The target was a DUF2938 domain-containing protein from Mucilaginibacter.

Target sequence: MKTKEILVSGIAGTSFMTLFSYLVSLADGENFSEPERLGQLVGRLIPKLDEKQSQALGWLGHYGVGLLFSLVYVELWREGKIKPDWKTNLCLGGISGLIAVAIWKSTFKMHPLPPKLNFDKYYLQLVPAHVIFALFARIGYQLIRKK

Starting minibinder: EPTLAELFMEMPELSSLQSKYPPTEDPEYYFKLSMKEQALLQIKFTKQLLKDVREIVGDRNAETIDALEDLLDAIEAPVEGVLQ

The predicted pose of the binder on its target:
């Protein structure tokens, strides 16, 4: 039961978040795909990896991080520490987005070969993207949980 | 050590798309896709998730799953229409 809650929450949250970032990318005409950016960073740190391997790791890492976020969310929800309602869900998503901005910004500044990207727009979309993650992670959790 | 493939064991519909999400079997194919095509694949992957979830929960949450599928269809239509 708990494993299915984490899987469905994480995959649903990550999938809808990624779709949101694709929609922003289509509207803006620039590629804000988080898994592609992660793959570029990995491949530029590890020269032995070809582009195929780097992007596979980017996608694995993207969903892996989503599962880590969902693990934390599910633990908080199951233990009753946070009620799964809209207000706390918005807070969880907003905080997750700010953490993601901090991590991505720090990573791009420290990386020896960061990708070419409109960084301000990328960071701007990360916060609402993680609000989307938190919303659909909550929906996924509630779909699986019996009560 | 468990892999992401092992995490997908209980989700046969998603497992059937594993070569695209993550793009482990044909990443070169994925990189040739336009952003529109990548968005449509993400929608397809998310619909497969909902098929697996529906099998897990049965009729209990059918209304919510139907609403999520309707949402994905509502997103899919303008993605296709804008670029046609």
């Amino acid at each position: 039961m708990k494993t299915k809650e984490i899987l469905v929450s994480g995959i649903a949250g990550t999938s809808f978040m990624t779709l949101f970032s694709y929609l922003v990318s289509l509207a803006d005409g620039e590629n804000f795909s988080e898994p592609e950016r992660l793959g570029q960073l990995v491949g530029r740190l590890i020269p032995k990896l070809d582009e195929k391997q780097s992007q596979a790791l980017g996608w694995l890492g993207h969903y892996g991080v989503g599962l880590l976020f969902s693990l934390v969310y599910v633990e908080l929800w199951r233990e009753g520490k946070i009620k799964p309602d809209w207000k706390t869900n918005l807070c969880l998503g907003g905080i997750s987005g700010l953490i993601a901005v901090a991590i991505w910004k720090s990573t791009f500044k420290m990386h020896p070969l960061p990708p070419k990207l409109n960084f301000d727009k990328y960071y701007l979309q990360l916060v609402p993207a993680h609000v989307i993650f938190a919303l659909f992670a909550r929906i996924g959790y509630q779909l699986i949980r019996k009560k | 050590e468990p892999t992401l493939a092992e995490l997908f064991m209980e989700m046969p519909e998603l497992s059937s798309l594993q070569s695209k999400y993550p793009p482990t079997e044909d990443p070169e194919y994925y990189f040739k896709l336009s952003m529109k095509e990548q968005a449509l694949l993400q929608i397809k992957f998310t619909k497969q998730l909902l098929k697996d979830v529906r099998e897990i929960v049965g009729d209990r949450n059918a209304e919510t799953i139907d609403a999520l599928e309707d949402l994905l269809d509502a997103i899919e239509a303008p993605v296709e229409g804008v670029l046609q």

All structures and outcomes below were computed, and none was confirmed by experiment.

## Candidate 1

Leu14→Lys + Leu49→Ile + Arg60→Ala + Thr64→Asn in the binder weakened predicted binding. On helix 2, Ile49 kept target Ile11 but lost Ala12, while Lys14 on helix 1 met target Pro112. The pose shifted, and binder Met35, Gln38 and Gln42 each lost an interaction with target Tyr22, a possible cause of the decline. The starting design remained the parent.

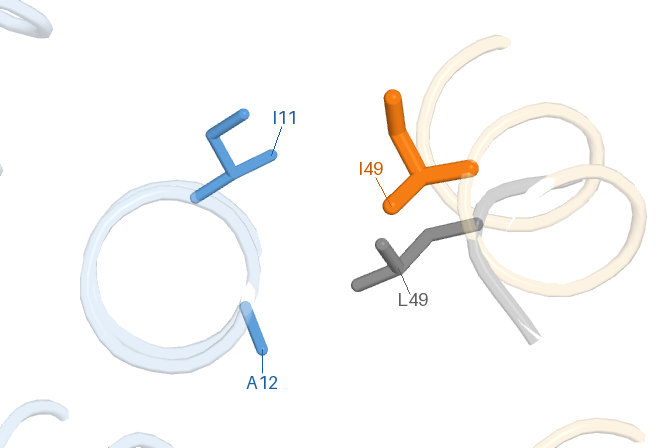
Leu49→Ile, with the old side chain in gray, the new one in orange, and target Ile11 and Ala12 in blue. Dashes in these pictures mark polar contacts in a single prediction; the description keeps to bonds found in a majority of the models.

## Candidate 2

Ala39→Phe + Val53→Met, both on helix 2, gave a looser predicted binder than the parent. Ala39 had touched only target Tyr22, whereas the ring also reached Leu19, Leu23 and Leu26. Met53 kept target Val8 but lost Leu143, and binder Met35 left target Tyr22 and Leu26. The added bulk may have displaced existing packing.

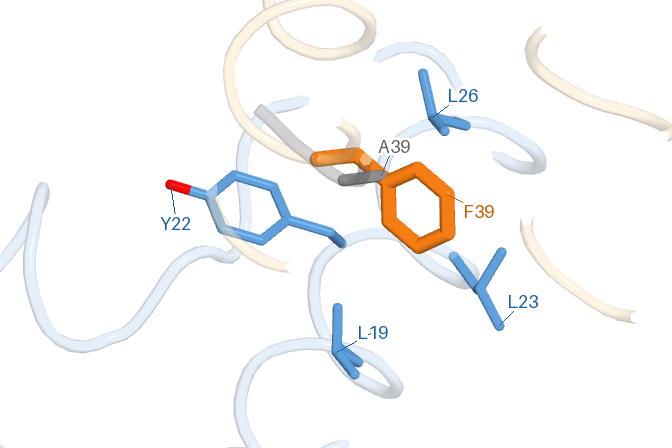
Ala39→Phe with target Leu19, Tyr22, Leu23 and Leu26.

## Candidate 3

Compared with the parent, the binder carrying Leu4→Tyr + Lys36→Arg + Ile75→Leu + Val79→Asn showed little change in predicted affinity. On helix 3, position 75 lost most of its packing against target Leu19 and Leu23, and position 79 left target Leu26. New contacts from binder Ser15 and Ser16 on helix 1 may have compensated. The parent was kept.

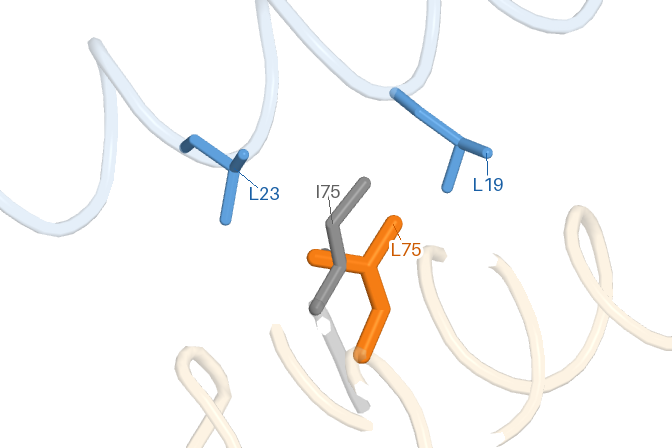
Ile75→Leu with target Leu19 and Leu23.

## Candidate 4

In the Pro27→Tyr + Thr46→Ser variant, the modelled hold on the target was weaker. Pro27, early in helix 2, had rested against target Lys52, but tyrosine found no lasting partner. Ser46, lacking threonine's methyl group, kept target Phe16 and lost target Ser15. The pose moved, and either mutation could have been responsible.

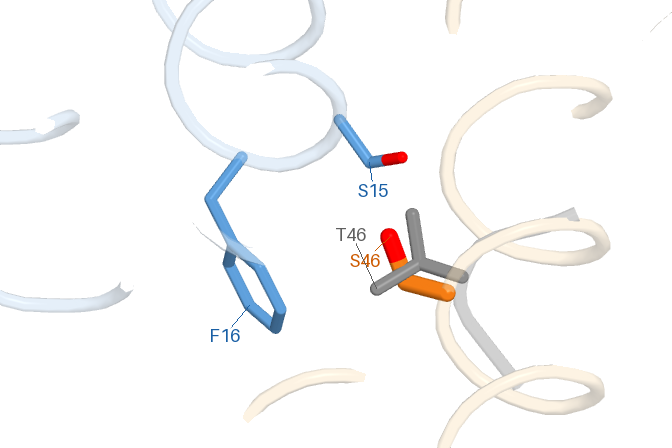
Thr46→Ser with target Ser15 and Phe16.

## Candidate 5

Leu4→Ile + Glu25→Asp + Leu68→Tyr + Ile75→Leu greatly weakened predicted binding, and the binder could not be placed reliably. Leu68 on helix 3 had lain against target Phe136, where a larger ring with a polar hydroxyl might fit poorly. Ile75→Leu seemed a less likely cause, having been tolerated in candidate 3.

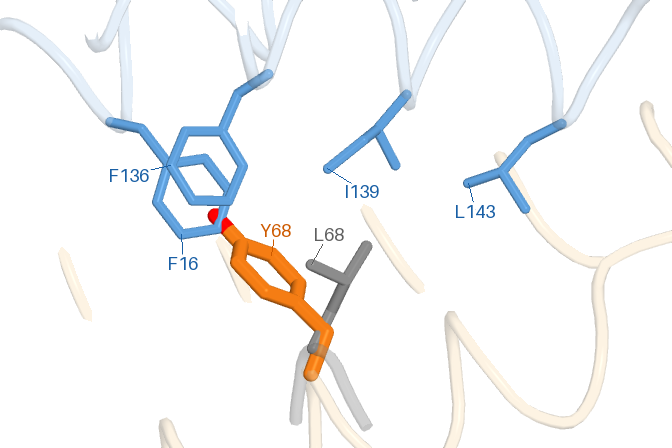
Leu68→Tyr laid onto the parent's pose, with target Phe16, Phe136, Ile139 and Leu143.

## Candidate 6

Ile43→Met + Ile75→Met produced a far looser predicted binder, with no dependable pose. In the parent, these isoleucines converged on target Leu19 from helices 2 and 3, and Ile75 also touched target Leu23. Longer, more flexible methionines may have suited that hydrophobic patch less well than compact, branched side chains.

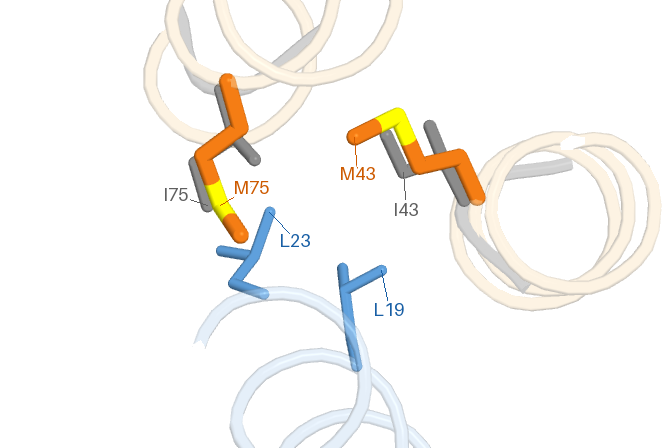
Ile43→Met + Ile75→Met with target Leu19 and Leu23.

## Candidate 7

Relative to the parent, Phe31→Leu + Asn61→Gln + Leu72→Phe + Leu83→Met brought a large loss of predicted affinity. Binder Phe31 had touched target Gln55, Asn61 in the loop had hydrogen-bonded to the backbone of target Leu143, and Leu72 had met target Phe16. Lengthening the amide or enlarging the leucine might have disturbed these fits, but the pose was too uncertain to tell.

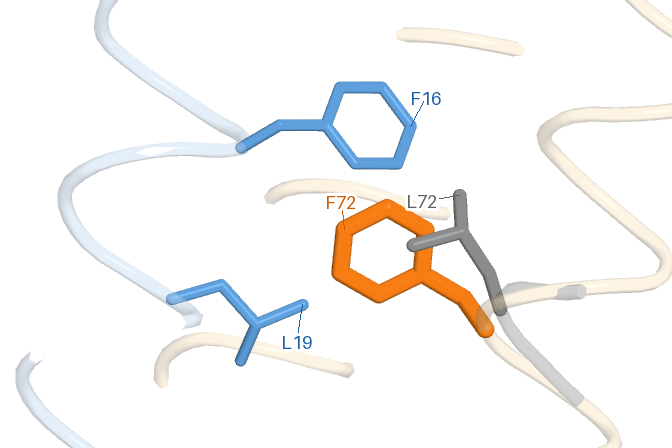
Leu72→Phe laid onto the parent's pose, with target Phe16 and Leu19.

## Candidate 8

With Glu10→Lys + Ile43→Val + Leu72→Asn + Val79→Leu, the computed hold was much weaker. Position 10 lost target Lys4, plausibly through charge repulsion. Val43 only grazed target Leu19, Asn72 left target Phe16, and Leu79 scarcely reached target Leu26. Binder Ile75 also lost target Leu19 in the shifted pose, suggesting a broad erosion of hydrophobic packing.

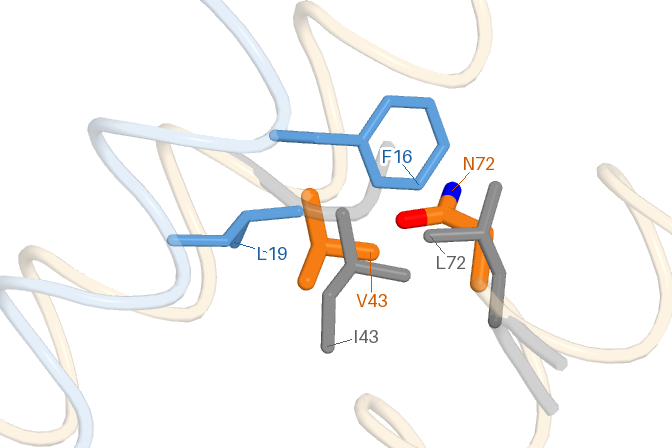
Ile43→Val + Leu72→Asn with target Phe16 and Leu19.

## Candidate 9

Gln42→Glu + Phe45→Tyr sharply weakened predicted binding and left no trustworthy pose. In the middle of helix 2, Gln42 had hydrogen-bonded to target Tyr63 and the backbone of target Ser15, while Phe45 leaned on that same tyrosine. Glutamate would remove a hydrogen-bond donor and put a charge near target Leu19, although the added hydroxyl at 45 could also have mattered.

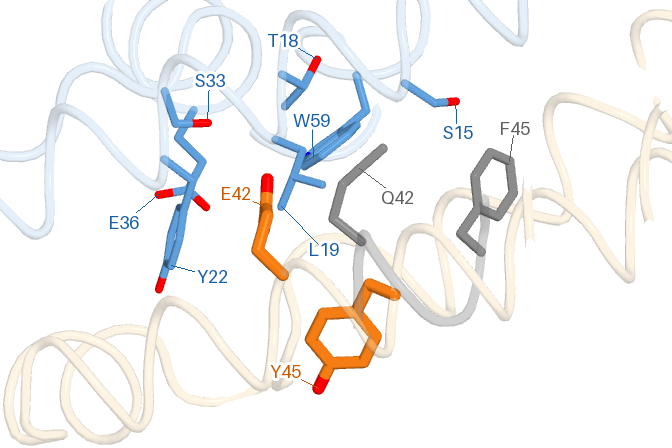
Gln42→Glu + Phe45→Tyr with target Ser15, Thr18, Leu19, Tyr22 and Trp59.

## Candidate 10

Glu13→Gln + Gln38→Lys + Thr46→Met + Ile56→Glu yielded a tighter predicted binder. The pose shifted, and helix 2 gained salt bridges. Lys38 paired with target Glu36, giving up glutamine's hydrogen bond to target Tyr22, and Glu56 paired with target Lys4. Met46 kept target Ser15 and Phe16 and extended to Leu19, while Gln13 made no stable contact. Charge pairing and fuller packing may both have helped. This became the parent.

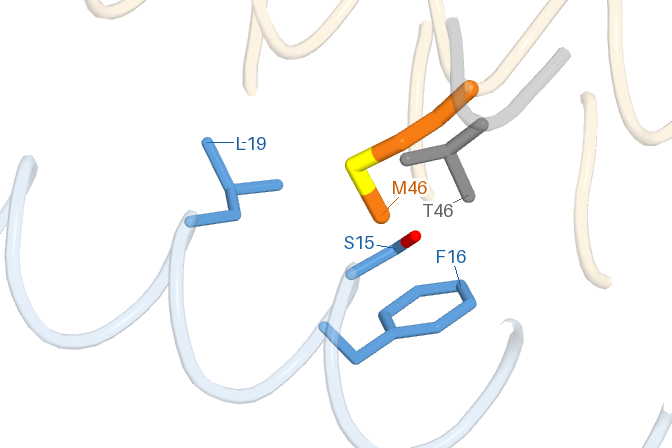
Thr46→Met with target Ser15, Phe16 and Leu19.

## Candidate 11

Against the new parent, the binder carrying Ser15→Glu + Glu56→Ile + Arg60→Glu + Asn61→Ser showed about the same predicted affinity. Ile56 gave up the salt bridge to target Lys4, and Ser61 lost the backbone hydrogen bond to target Leu143. A new hydrogen bond from binder Tyr30 to target Glu36 may have offset these losses. The mutations were not retained.

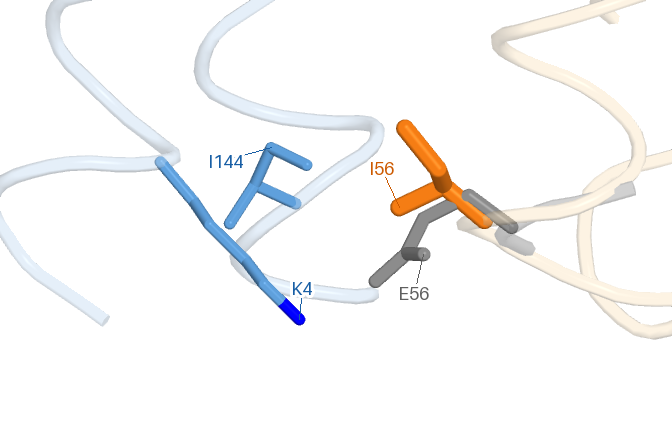
Glu56→Ile with target Lys4 and Ile144.

## Candidate 12

In the Lys38→Val + Leu68→Met variant, the modelled hold was stronger. Val38 lost the salt bridge to target Glu36 but lay against the target's aromatic Tyr22 and Trp59. Met68 reached beyond target Phe136 to Phe16 and Ile139.

The binder also repositioned, bringing Phe8 of helix 1 onto target Trp59, and Pro12 onto target Gln55 and Ala56. This wider engagement may have mattered as much as either side chain. Both mutations were carried forward into the new parent.

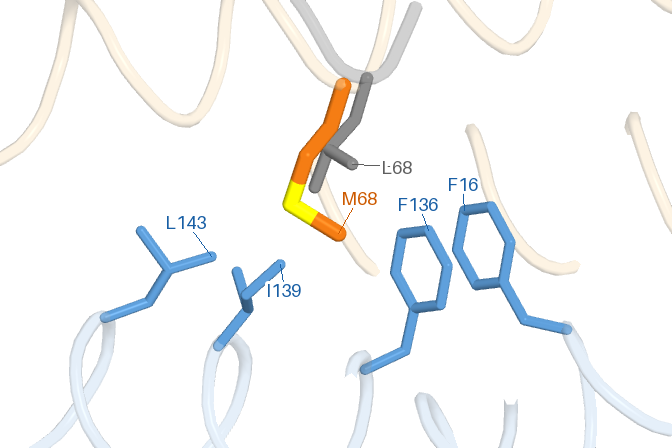
Leu68→Met with target Phe16, Phe136, Ile139 and Leu143.

## Candidate 13

Gln42→Val + Leu71→Met left predicted binding essentially unchanged. Val42 lost the hydrogen bond to target Tyr63 but sat against target Ser15, Leu19 and Trp59, and Met71 preserved the contact with target Phe136. Nonpolar packing could apparently stand in for glutamine's hydrogen bond. The parent stayed.

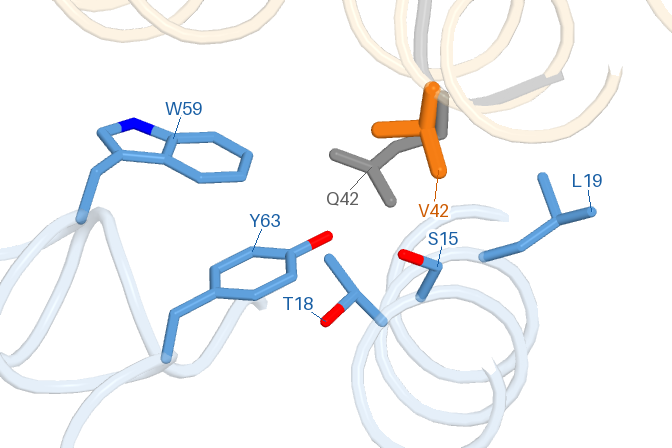
Gln42→Val with target Ser15, Thr18, Leu19, Trp59 and Tyr63.

## Candidate 14

Glu56→Asp + Leu72→Gln gave a binder predicted to be about as tight as the parent, which was kept. The shorter Asp56 still formed the salt bridge with target Lys4. Gln72 still touched target Phe16, unlike the asparagine of candidate 8, perhaps because of its extra methylene.

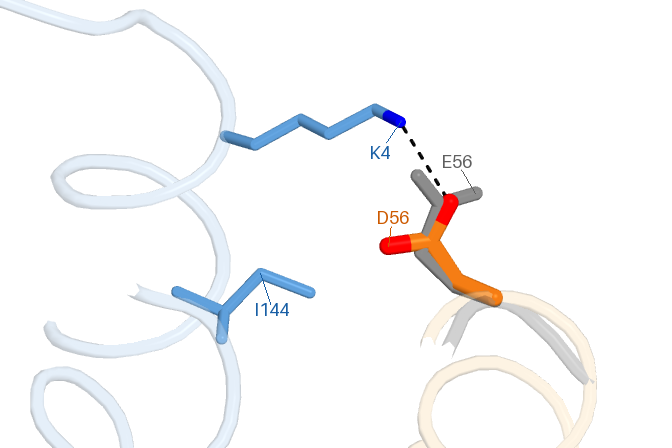
Glu56→Asp with target Lys4 and Ile144.

## Candidate 15

Compared with the parent, Ser16→Met + Phe31→Tyr + Ile43→Arg + Ile65→Gly showed a loss of predicted affinity. Met16 added target Gln55, and Tyr31 traded contact with target Ser25 for a hydrogen bond to the backbone of target Asn31. However, Arg43 left target Leu19, and Gly65 on helix 3 hardly reached target Leu143. Losing both isoleucines' packing probably outweighed the additions.

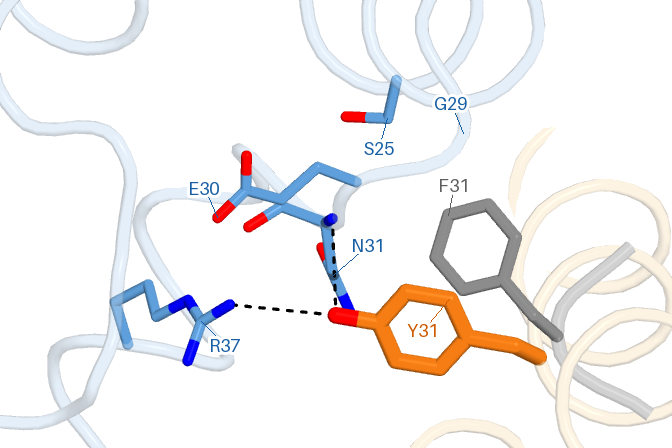
Phe31→Tyr with target Ser25, Gly29, Glu30 and Asn31.

## Candidate 16

With Phe8→Glu + Ser15→Leu, the computed hold was far weaker. Binder Phe8 had nestled against target Trp59, Leu60 and Tyr63, a surface ill suited to a carboxylate. Binder Ser15 had hydrogen-bonded to target Glu36 and Trp59, which leucine's side chain could not do. Neither replacement kept a lasting contact, and binder Ser16 lost target Glu51 and Lys52, suggesting that helix 1 had loosened.

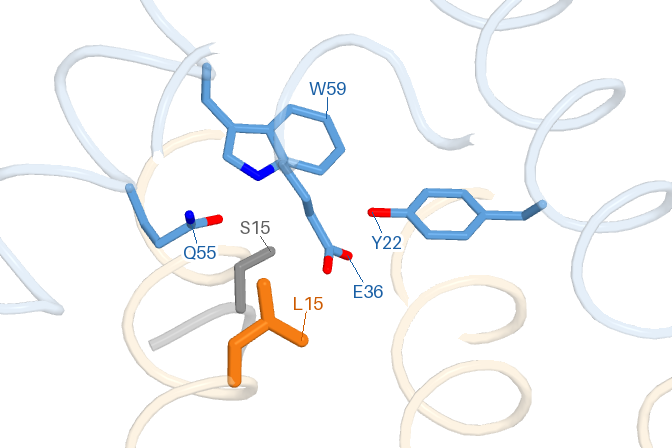
Binder Ser15→Leu with target Tyr22, Glu36, Gln55 and Trp59.

## Candidate 17

Glu56→Gln + Ile65→Val left predicted binding about where it was. Gln56 replaced the salt bridge to target Lys4 with a hydrogen bond, so the charge appeared dispensable. Val65, unlike the earlier glycine, had enough side chain to stay against target Leu143. Neither mutation was adopted.

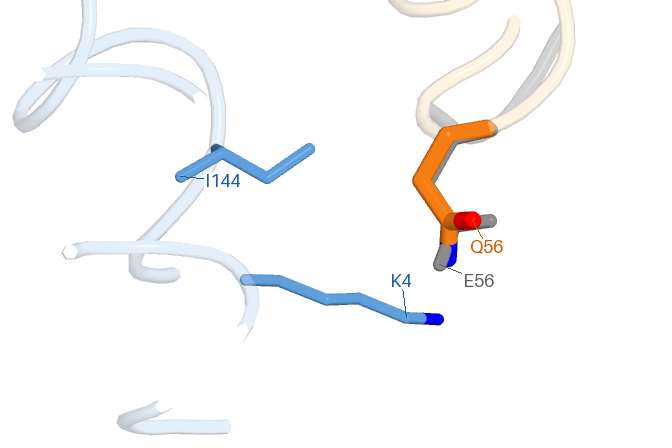
Glu56→Gln with target Lys4 and Ile144.

## Candidate 18

Gln18→Tyr + Val38→Ala + Glu56→Ile + Met68→Leu made a binder modelled as roughly as tight as the parent. Tyr18 lost a hydrogen bond to target Glu36, and positions 38, 56 and 68 lost target Trp59, Lys4 and Phe16, respectively. Binder Gln42 and Arg60 picked up interactions, but the contacts did not readily explain why so little changed. The parent was retained.

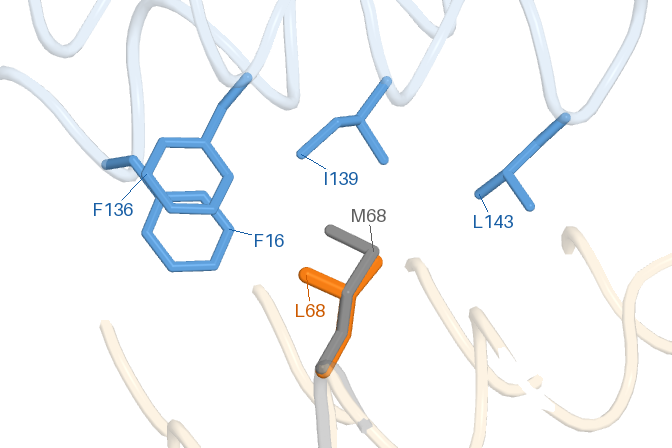
Met68→Leu with target Phe16, Phe136, Ile139 and Leu143.

## Candidate 19

Relative to the parent, the binder carrying Val38→Met + Met46→Thr showed no appreciable change in predicted affinity. Met38 covered target Tyr22 and Trp59 as valine had. Thr46 lost target Leu19, but binder Gln42 took up contact with it, possibly compensating. The parent stood.

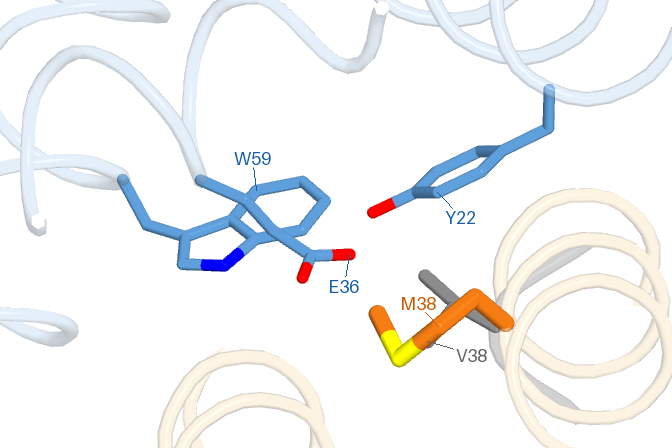
Val38→Met with target Tyr22, Glu36 and Trp59.

## Final design

Candidate 12 was the best overall, with far stronger predicted binding than the start. It carried Glu13→Gln + Gln38→Val + Thr46→Met + Ile56→Glu + Leu68→Met.

Final sequence: EPTLAELFMEMPQLSSLQSKYPPTEDPEYYFKLSMKEVALLQIKFMKQLLKDVREEVGDRNAETIDAMEDLLDAIEAPVEGVLQ

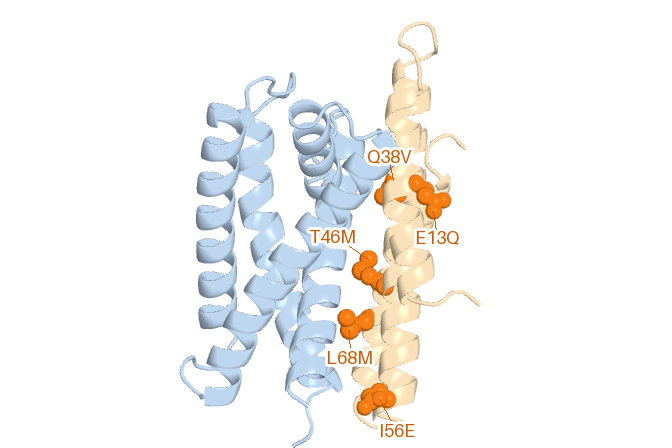
The final complex, with the target in pale blue, the binder in pale orange and side chains that differ from the start as orange spheres.

## What the predictions favored

The predictions favored a largely hydrophobic interface involving all three binder helices. On helix 1, they favored aromatic Phe8 against target Trp59, Leu60 and Tyr63, together with small, hydrogen-bonding Ser15 beside target Glu36. On helices 2 and 3, they favored Ile43 against target Leu19, isoleucine or valine at 65 against target Leu143, and leucine or methionine at 68 and 71 against target Phe136.

Other binder positions allowed more choice. Candidates with valine, alanine or methionine at 38, glutamine or valine at 42, methionine or threonine at 46, and leucine or glutamine at 72 fared similarly. Position 56 accepted acidic, amide and aliphatic side chains, and neither salt bridge appeared essential.

The predictions disfavored candidates that replaced binder Ile43, put glutamate at 8 or 42, stripped position 65 to glycine, or introduced aromatic bulk at 39, 68 or 72. Each of those changes came with other mutations, so their individual costs remained inferences.